# Side-chain substitutions in a nanobody directed at a RidA family protein

A site built mostly of loops poses an awkward chemical problem: a binder must displace water from exposed backbone and polar side chains, replace their hydrogen bonds, and cover the nonpolar groups scattered between them. Here such a site, on a RidA family protein from Pseudomonadota, was approached with a nanobody (VHH). All structures were models, and the effects on binding were predicted from them, not measured.

Target sequence: MGKRRSIDVEGFSHGANPIPAASRVGNIVMTGGVSGLDPATQTIPPDAAEQCRLMFANLRRILEAAGTSPDDVVKVTVWIRNQKVREVINPQWLAMFPNAASRPARHTLLNENLAGSLLIQCDAMAVITAG

Starting nanobody: EVQLVESGGGTVQPGGSLRLSCEVSGTIFSLYEMGWDRQAPGKQRELVATISTRGITYYADSVKGRFAISRDKDKNTVYLEMNNLKPEDTAVYYCDVSDVRDADIGGGTSWGQGTQVTVSS

Folding the sequences together gives this model.
């Protein structure tokens, strides 16, 4: 069992809060909050579908920085500001997890108090299998 | 510590206009959004509009085309111009500032004390 390591990814800080993009112990990876922040411009687009696309792209980059990939994801928790946002999830979900026999679990939860213009964010747990 | 002071609320007839102002003081994040939420009696707080430091705006569907958010960087002030007001716009309006990079749910936002907007004949 390895020592816990913080995974920092350029462009995916939590502002002034000392929260890494992900944390890893051995083969277990847990991300922090992942949003549709554009890492190049440091802006949130106003469109929910675009936020969702960026959120999944950011999740992939964070998983890769932690030494894992979407194939190792066990659970994704998705937070949405309102129920209309739910409709933008499945196109990105199916793109990242196309094999119906090998999808992670998902729970989608309402939170009307996401920061600023955030309409959607997620977090994920991955378990790296020994190869 | 960030402090926010709202002004400009009041009572207007349906179809009327109001302009809300929010002066922001204290430590300012380098990357943030400023905005307005509202809460009507017996209802949950609702995001109304935001504007980023780069001028990107967001509007709730219920106010699109009627409300306009803007900011004055020189005065550290955000404005909400509300036109064609309807009785359902009656609420306490809260100014906020958020560090949207802080995706720790329930954190990263500072709120003002609110200003009342009432739309009635």
């Amino acid at each position: 069992m390895g020592k816990r390591r913080s995974i920092d990814v350029e462009g995916f800080s939590h502002g002034a809060n000392p929260i890494p993009a992900a944390s890893r112990v051995g083969n277990i990876v847990m991300t922090g909050g992942v949003s549709g922040l554009d890492p190049a411009t440091q802006t949130i687009p106003p469109d929910a579908a675009e936020q969702c696309r960026l959120m999944f792209a950011n999740l992939r980059r964070i998983l890769e920085a932690a030494g894992t990939s979407p194939d190792d994801v066990v659970k994704v928790t998705v937070w949405i500001r309102n129920q209309k946002v739910r409709e933008v999830i499945n196109p990105q979900w199916l793109a990242m997890f196309p094999n119906a026999a090998s999808r992670p679990a998902r729970h989608t939860l309402l939170n009307e108090n996401l920061a600023g213009s955030l309409l959607i964010q997620c977090d994920a747990m991955a378990v790296i299998t020994a190869g | 510590e960030v402090q926010l002071v709202e002004s400009g609320g009041g009572t207007v007839q349906p179809g009327g206009s109001l302009r809300l102002s929010c002066e922001v003081s204290g430590t300012i994040f380098s990357l943030y959004e400023m905005g307005w939420d509202r809460q009507a009696p017996g209802k949950q707080r609702e995001l109304v509009a935001t504007i980023s430091t780069r001028g990107i705006t967001y509007y709730a569907d219920s106010v699109k085309g009627r409300f306009a958010i803007s900011r004055d960087k020189d005065k550290n002030t955000v404005y909400l111009e509300m036109n064609n007001l309807k009785p359902e716009d009656t609420a306490v309006y809260y100014c906020d500032v958020s560090d949207v990079r802080d995706a720790d749910i329930g954190g990263g936002t500072s709120w003002g004390q609110g200003t009342q907007v009432t739309v009635s004949s």

Residues are numbered sequentially along each chain, not by an antibody scheme. At the start, the nanobody's CDR3 reached the target loops around His14 and Ala115 and the strand residues Trp79 and Gln121, while CDR2 lay against target Thr41 to Pro46, Ser117 and Leu119. Every substitution was in the nanobody, and each mutant was made from and compared with the template, the best design up to that point.

## 1. Ile105Tyr

Ile105, in CDR3, rested against target Trp79 and Leu114. Replacing it with tyrosine left the ranking essentially unchanged, and the template was kept. The tyrosine still met Trp79, reached target Gln121 and hydrogen-bonded to target Asp123. These gains may have been offset by the loss of the Leu114 contact and of a backbone hydrogen bond from nanobody Ala103 to target His14.

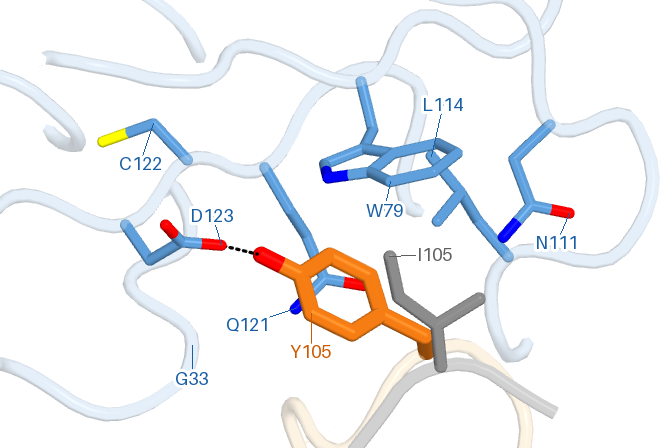
Ile105Tyr near target Trp79, Leu114, Gln121 and Asp123, with the old side chain in gray, the new one in orange and target residues in blue. The close-ups each come from a single predicted structure, whose polar contacts are dashed; a bond that most other predictions lack is treated as absent in the text.

## 2. Arg101Ser

Arg101, in CDR3, lay along target Gly15 and Leu37 without a salt bridge. The serine mutant was a better predicted binder and became the template. Ser101 sat against target His14 and hydrogen-bonded to it, including to its backbone, while nanobody Ala103 lost its bond to that residue. Nanobody Asp99 replaced Asp102 as the hydrogen-bond partner of target Asn17. A short hydroxyl side chain probably suited this exposed backbone better than a long, flexible cation.

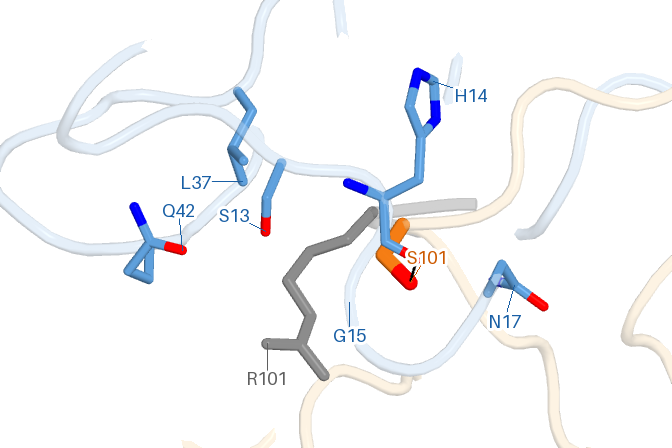
Arg101Ser beside target His14, Gly15, Asn17 and Leu37.

## 3. Ser52Tyr/Ile56Met/Ser101Gln

In CDR2, Ser52 had no persistent target contact and Ile56 touched target Thr43 and Pro46; in CDR3, Ser101 bonded to target His14. The triple mutant ranked far lower and was discarded. The nanobody shifted on the target: Tyr52 met Thr43 and bonded to the Ile44 backbone, Met56 lay against Thr41 and Thr43, and Gln101 bonded to Ser13 instead of His14. Nanobody Arg54 lost its bond to the target Thr41 backbone. The added bulk may have displaced the binder, though no single substitution could be blamed.

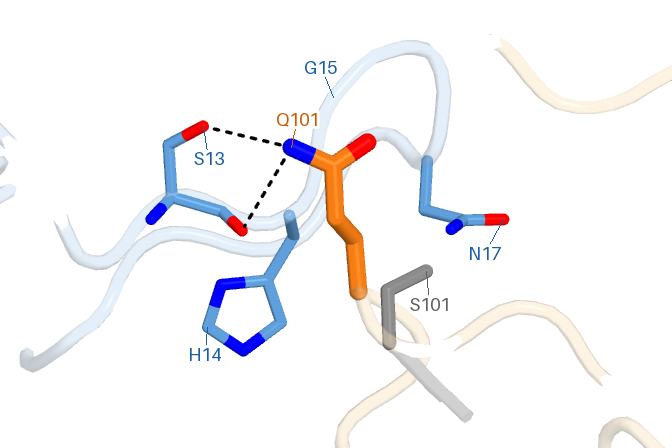
Ser101Gln with target Ser13, His14, Gly15 and Asn17.

## 4. Ala103Pro

Ala103, in CDR3, touched target Gly33, and its backbone hydrogen-bonded to target Gln121. With proline here, the nanobody was predicted to bind much more tightly, and the substitution was carried forward. Pro103 kept both interactions and added contacts with target His14 and Ile19, while nanobody Ile105 gained contact with target Leu114. The ring probably filled nonpolar space that a methyl group could not, and may also have stiffened the loop in its bound shape.

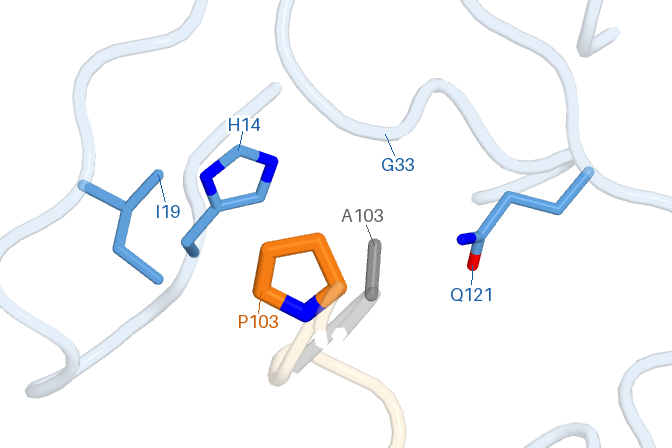
Ala103Pro among target His14, Ile19, Gly33 and Gln121.

## 5. Ser52Thr/Tyr58Ala/Asp102Arg

Ser52 lacked a regular partner, Tyr58 in CDR2 covered target Pro46, Ser117 and Leu119, and Asp102 in CDR3 touched target Asn17. Together the substitutions were computed to be strongly unfavorable, so the template stayed. No reliable binding arrangement emerged, leaving no new contacts to interpret. Removal of the aromatic ring and reversal of the charge at 102 were both plausible causes.

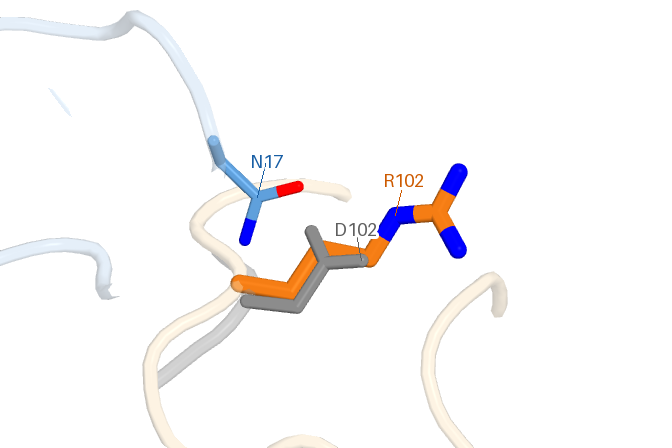
Asp102Arg next to target Asn17.

## 6. Tyr58Gly/Ser101Ile/Asp104Glu

Tyr58 spanned target Pro46, Ser117 and Leu119, Ser101 bonded to the target His14 backbone, and Asp104 in CDR3 only grazed target Ile19. This mutant was a far poorer predicted binder and was dropped. Its placement on the target was too uncertain to read. Glycine offered no side chain at 58 and isoleucine no hydroxyl at 101, so two interactions may have been lost at once.

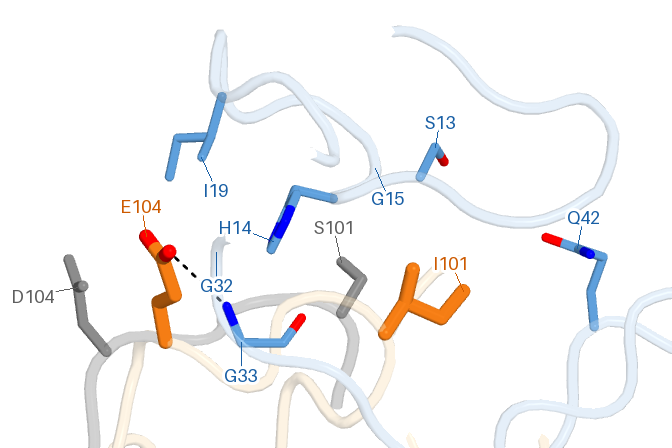
Ser101Ile and Asp104Glu near target Ser13, His14, Gly15 and Ile19.

## 7. Tyr58His

Tyr58, which contacted target Pro46, Ser117 and Leu119, was changed alone to histidine. The mutant ranked lower, and tyrosine was retained. His58 touched the same residues, but nanobody Ile56 lost contact with Pro46. The more polar imidazole was probably a poorer cover for proline and leucine, which offer its nitrogens no side-chain hydrogen bonds.

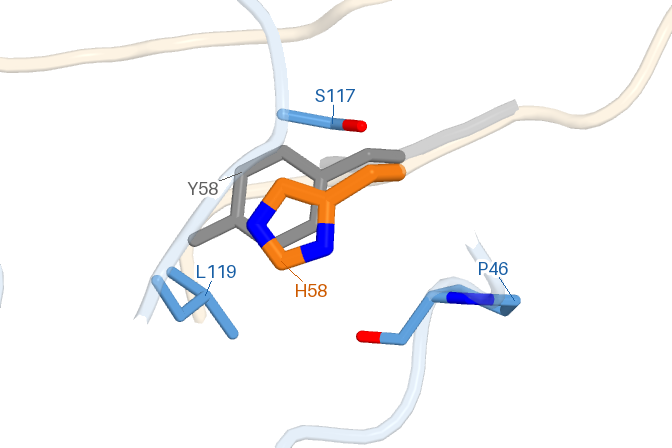
Tyr58His against target Pro46, Ser117 and Leu119.

## 8. Tyr58Val/Asp104Gly/Ile105Asn

Tyr58 lay over target Pro46, Ser117 and Leu119, Asp104 brushed target Ile19, and Ile105 contacted target Trp79, Asn111, Asn113 and Leu114. The combination was predicted to bind much more weakly and was not kept. Val58 fell short of Leu119, Gly104 made only glancing contacts, and Asn105 traded the isoleucine's packing for a hydrogen bond to Asn111. Nanobody Pro103 also left Ile19. Lost nonpolar contact at several places was the likely cost.

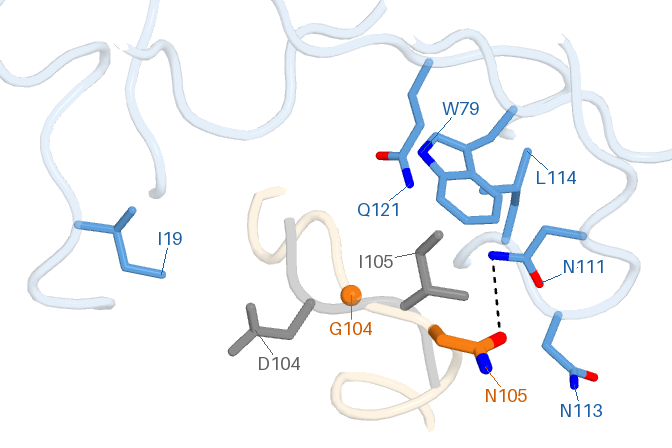
Ile105Asn and Asp104Gly with target Ile19, Trp79, Asn111, Asn113 and Leu114.

## 9. Gly106Phe

Gly106, in CDR3, formed a backbone-to-backbone hydrogen bond with target Asn113. Phenylalanine was computed to be unfavorable, and the template was unchanged. Phe106 lost the bond and scarcely reached Asn113, and nanobody Ile105 parted from target Asn113 and Leu114. Glycine may have permitted a close approach or backbone shape that the larger residue could not match.

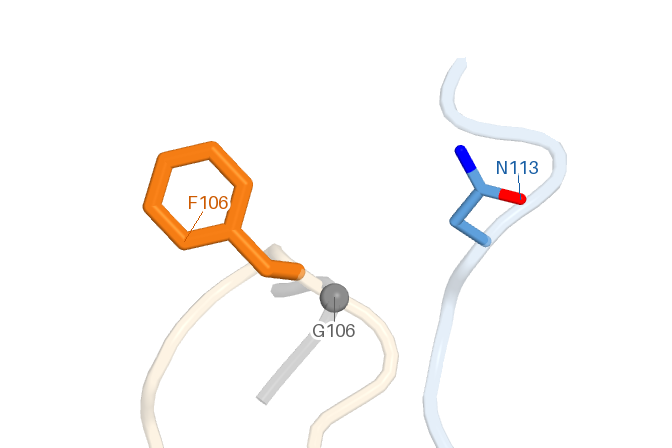
Gly106Phe beside target Asn113.

## 10. Thr50Leu

Thr50, in CDR2, sat against target Gly116 and Ser117. Leucine gave a poorer predicted binder and was not adopted. Leu50 kept both contacts, but nanobody Tyr58 lost target Leu119 and instead hydrogen-bonded to Ser117 and the target Ile44 backbone. The larger side chain may have nudged Tyr58 off a nonpolar contact that the new bonds did not repay.

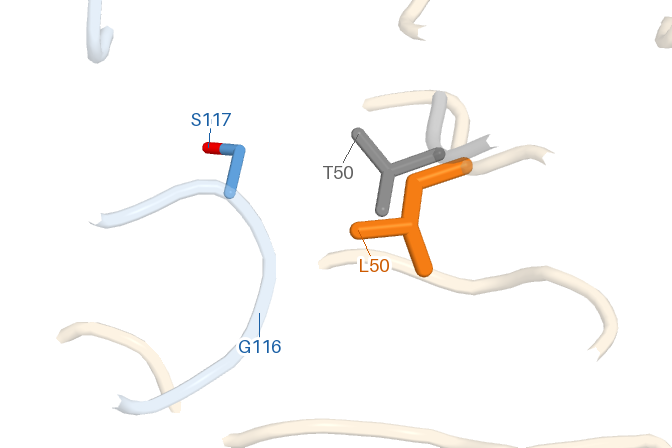
Thr50Leu against target Gly116 and Ser117.

## 11. Pro103Gly

Pro103 contacted target His14, Ile19 and Gly33, with a backbone bond to target Gln121. The glycine mutant was predicted to bind more weakly, so proline stayed. Gly103 made only a backbone bond with Gly33; nanobody Ser101 lost its bond to the His14 backbone, and Asp102 left target Asn17. As with the alanine comparison, this suggested that the ring both filled space and steadied its neighbors.

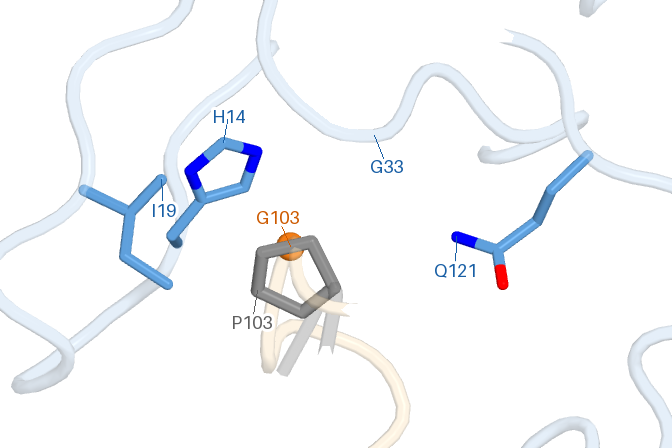
Pro103Gly among target His14, Ile19, Gly33 and Gln121.

## 12. Thr57Met/Asp99Asn/Asp102Gly

Thr57 in CDR2 grazed target Pro46, while in CDR3 Asp99 hydrogen-bonded to target Asn17 and Asp102 leaned against it. The mutant ranked far below the template and was set aside. All three new residues made only marginal contacts. Nanobody Val100 also lost target Ile44, and Ser101 its bond to the target His14 backbone. Releasing Asn17 may have loosened this stretch of CDR3, although the individual effects were unresolved.

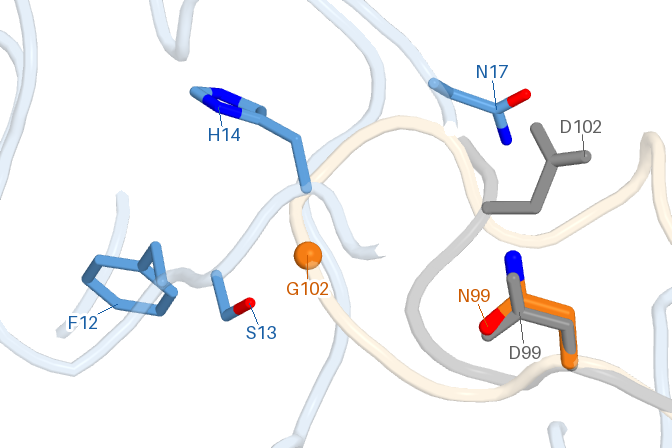
Asp102Gly and Asp99Asn near target Phe12, His14 and Asn17, with the old binder superimposed on the new pose.

## 13. Tyr58Leu/Val100Met/Asp102Asn

Tyr58 covered target Pro46, Ser117 and Leu119, Val100 in CDR3 touched target Ile44 and Ala115, and Asp102 met target Asn17. This mutant ranked higher and became the template. Leu58 gave up Pro46 but held Ser117 and Leu119, Met100 added target Gly116 and Leu118 to the valine's contacts, and Asn102 stayed against Asn17. Nanobody Ile105 gained target Gln121 but left Asn113, and Pro103 lost its Gln121 bond. Wider nonpolar coverage by methionine, or removal of a charge at 102, could have helped, but no substitution was tested alone.

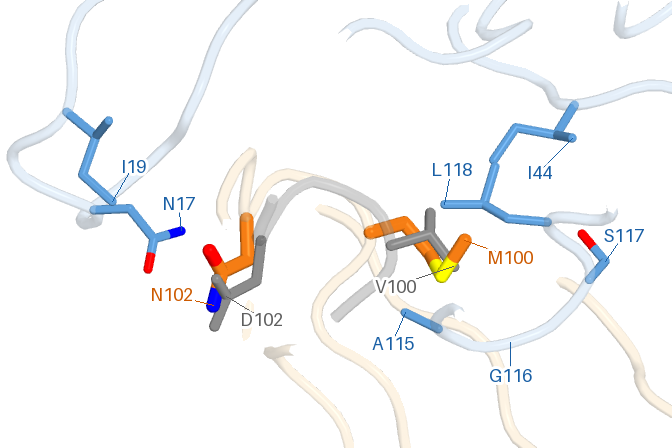
Val100Met and Asp102Asn with target Asn17, Ile44, Ala115, Gly116 and Leu118.

## 14. Thr57Ser/Ser101Ala/Asn102Arg

Thr57 lay just within reach of target Pro46, Ser101 bonded to the target His14 backbone, and Asn102 touched target Asn17. Changing all three was computed to be highly unfavorable, and the template was kept. The model gave no trustworthy arrangement of the complex. Loss of the hydroxyl at 101 and arginine at 102 were both suspects, each having also featured in an earlier mutant that could not be placed.

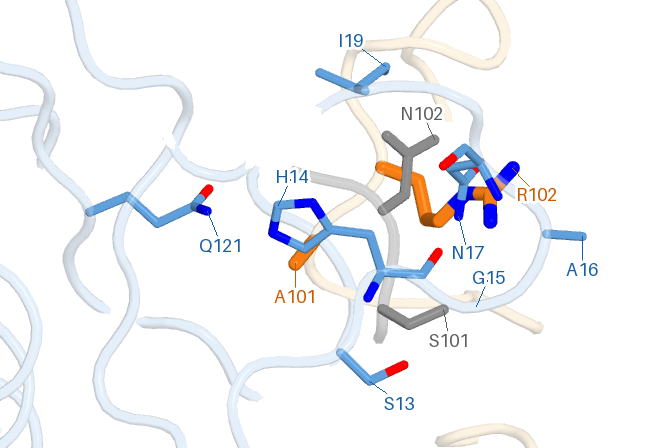
Ser101Ala and Asn102Arg near target His14, Gly15 and Asn17, with the mutant superimposed on the template's pose.

## 15. Leu31Val/Ser98Tyr/Ile105His

Leu31 in CDR1 touched target Leu37. In CDR3, Ser98 met target Ala115 and bonded to the Gly116 backbone, and Ile105 contacted target Gly33, Trp79 and Gln121. The mutant was a much poorer predicted binder and was not carried forward. The nanobody moved: Val31 met target Gln42, Tyr98 touched Ala115 and Gly116 without the hydrogen bond, and His105 merely skimmed target Asn111. Crowding at 98 and lost packing at 105 may both have contributed.

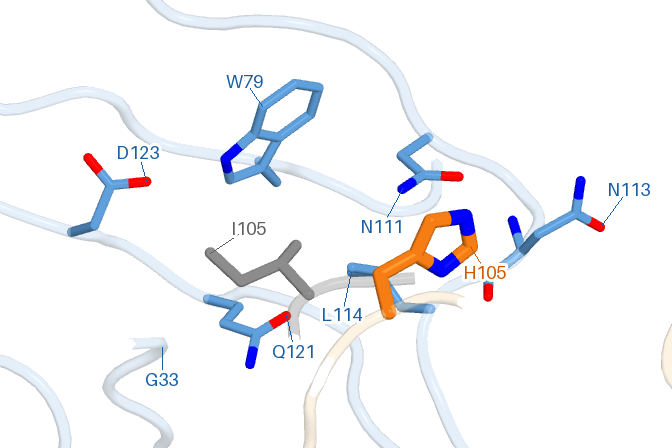
Ile105His near target Gly33, Trp79, Asn111 and Gln121.

## The final design and the preferences of the site

The best design was mutant 13, which carried Tyr58Leu/Val100Met/Arg101Ser/Asp102Asn/Ala103Pro. It ranked far higher than the starting nanobody, and its interface was modelled with confidence.

Final nanobody: EVQLVESGGGTVQPGGSLRLSCEVSGTIFSLYEMGWDRQAPGKQRELVATISTRGITLYADSVKGRFAISRDKDKNTVYLEMNNLKPEDTAVYYCDVSDMSNPDIGGGTSWGQGTQVTVSS

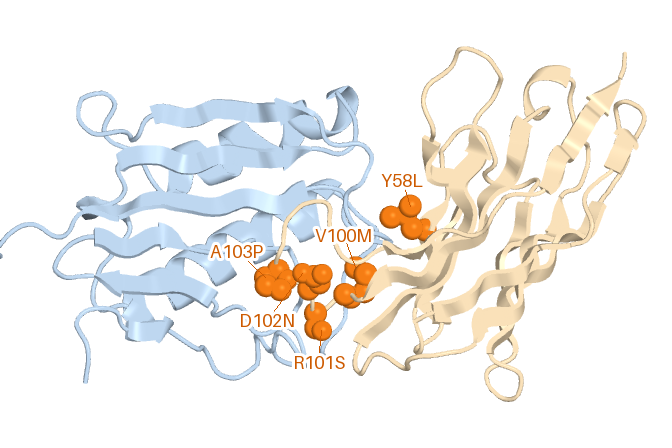
The final complex, with the target in pale blue, the nanobody in pale orange and side chains that differ from the start as orange spheres.

CDR3 carried much of the modelled interface. Single substitutions gave the clearest evidence: the predictions favored proline at 103 against target His14 and Ile19, serine at 101 beside the His14 backbone, and glycine at 106. At 105 they accepted isoleucine or tyrosine, both of which reached target Trp79. Combined substitutions suggested, less firmly, methionine at 100 between target Ile44 and Leu118, Asp99 and Asn102 at target Asn17, and a small hydrogen-bonding residue at 98.

In CDR2, the predictions favored compact threonine at 50 and a largely nonpolar residue at 58, tyrosine or leucine, long enough to reach target Leu119. Nanobody Glu33 and Arg54, hydrogen-bonded to target Ser117 and Thr41, and Asp61, in a salt bridge with target Lys84, also supported the modelled interface but were never varied.

The predictions disfavored leucine at 50, histidine at 58, glycine at 103 and phenylalanine at 106. Arginine at 102, very small residues at 58, and asparagine or histidine at 105 appeared only in low-ranking combinations, so they warranted caution. Overall, the models preferred short polar groups against the target's exposed backbone and well-fitted nonpolar side chains in between, and added hydrogen bonds did not raise the ranking when they came at the cost of that packing.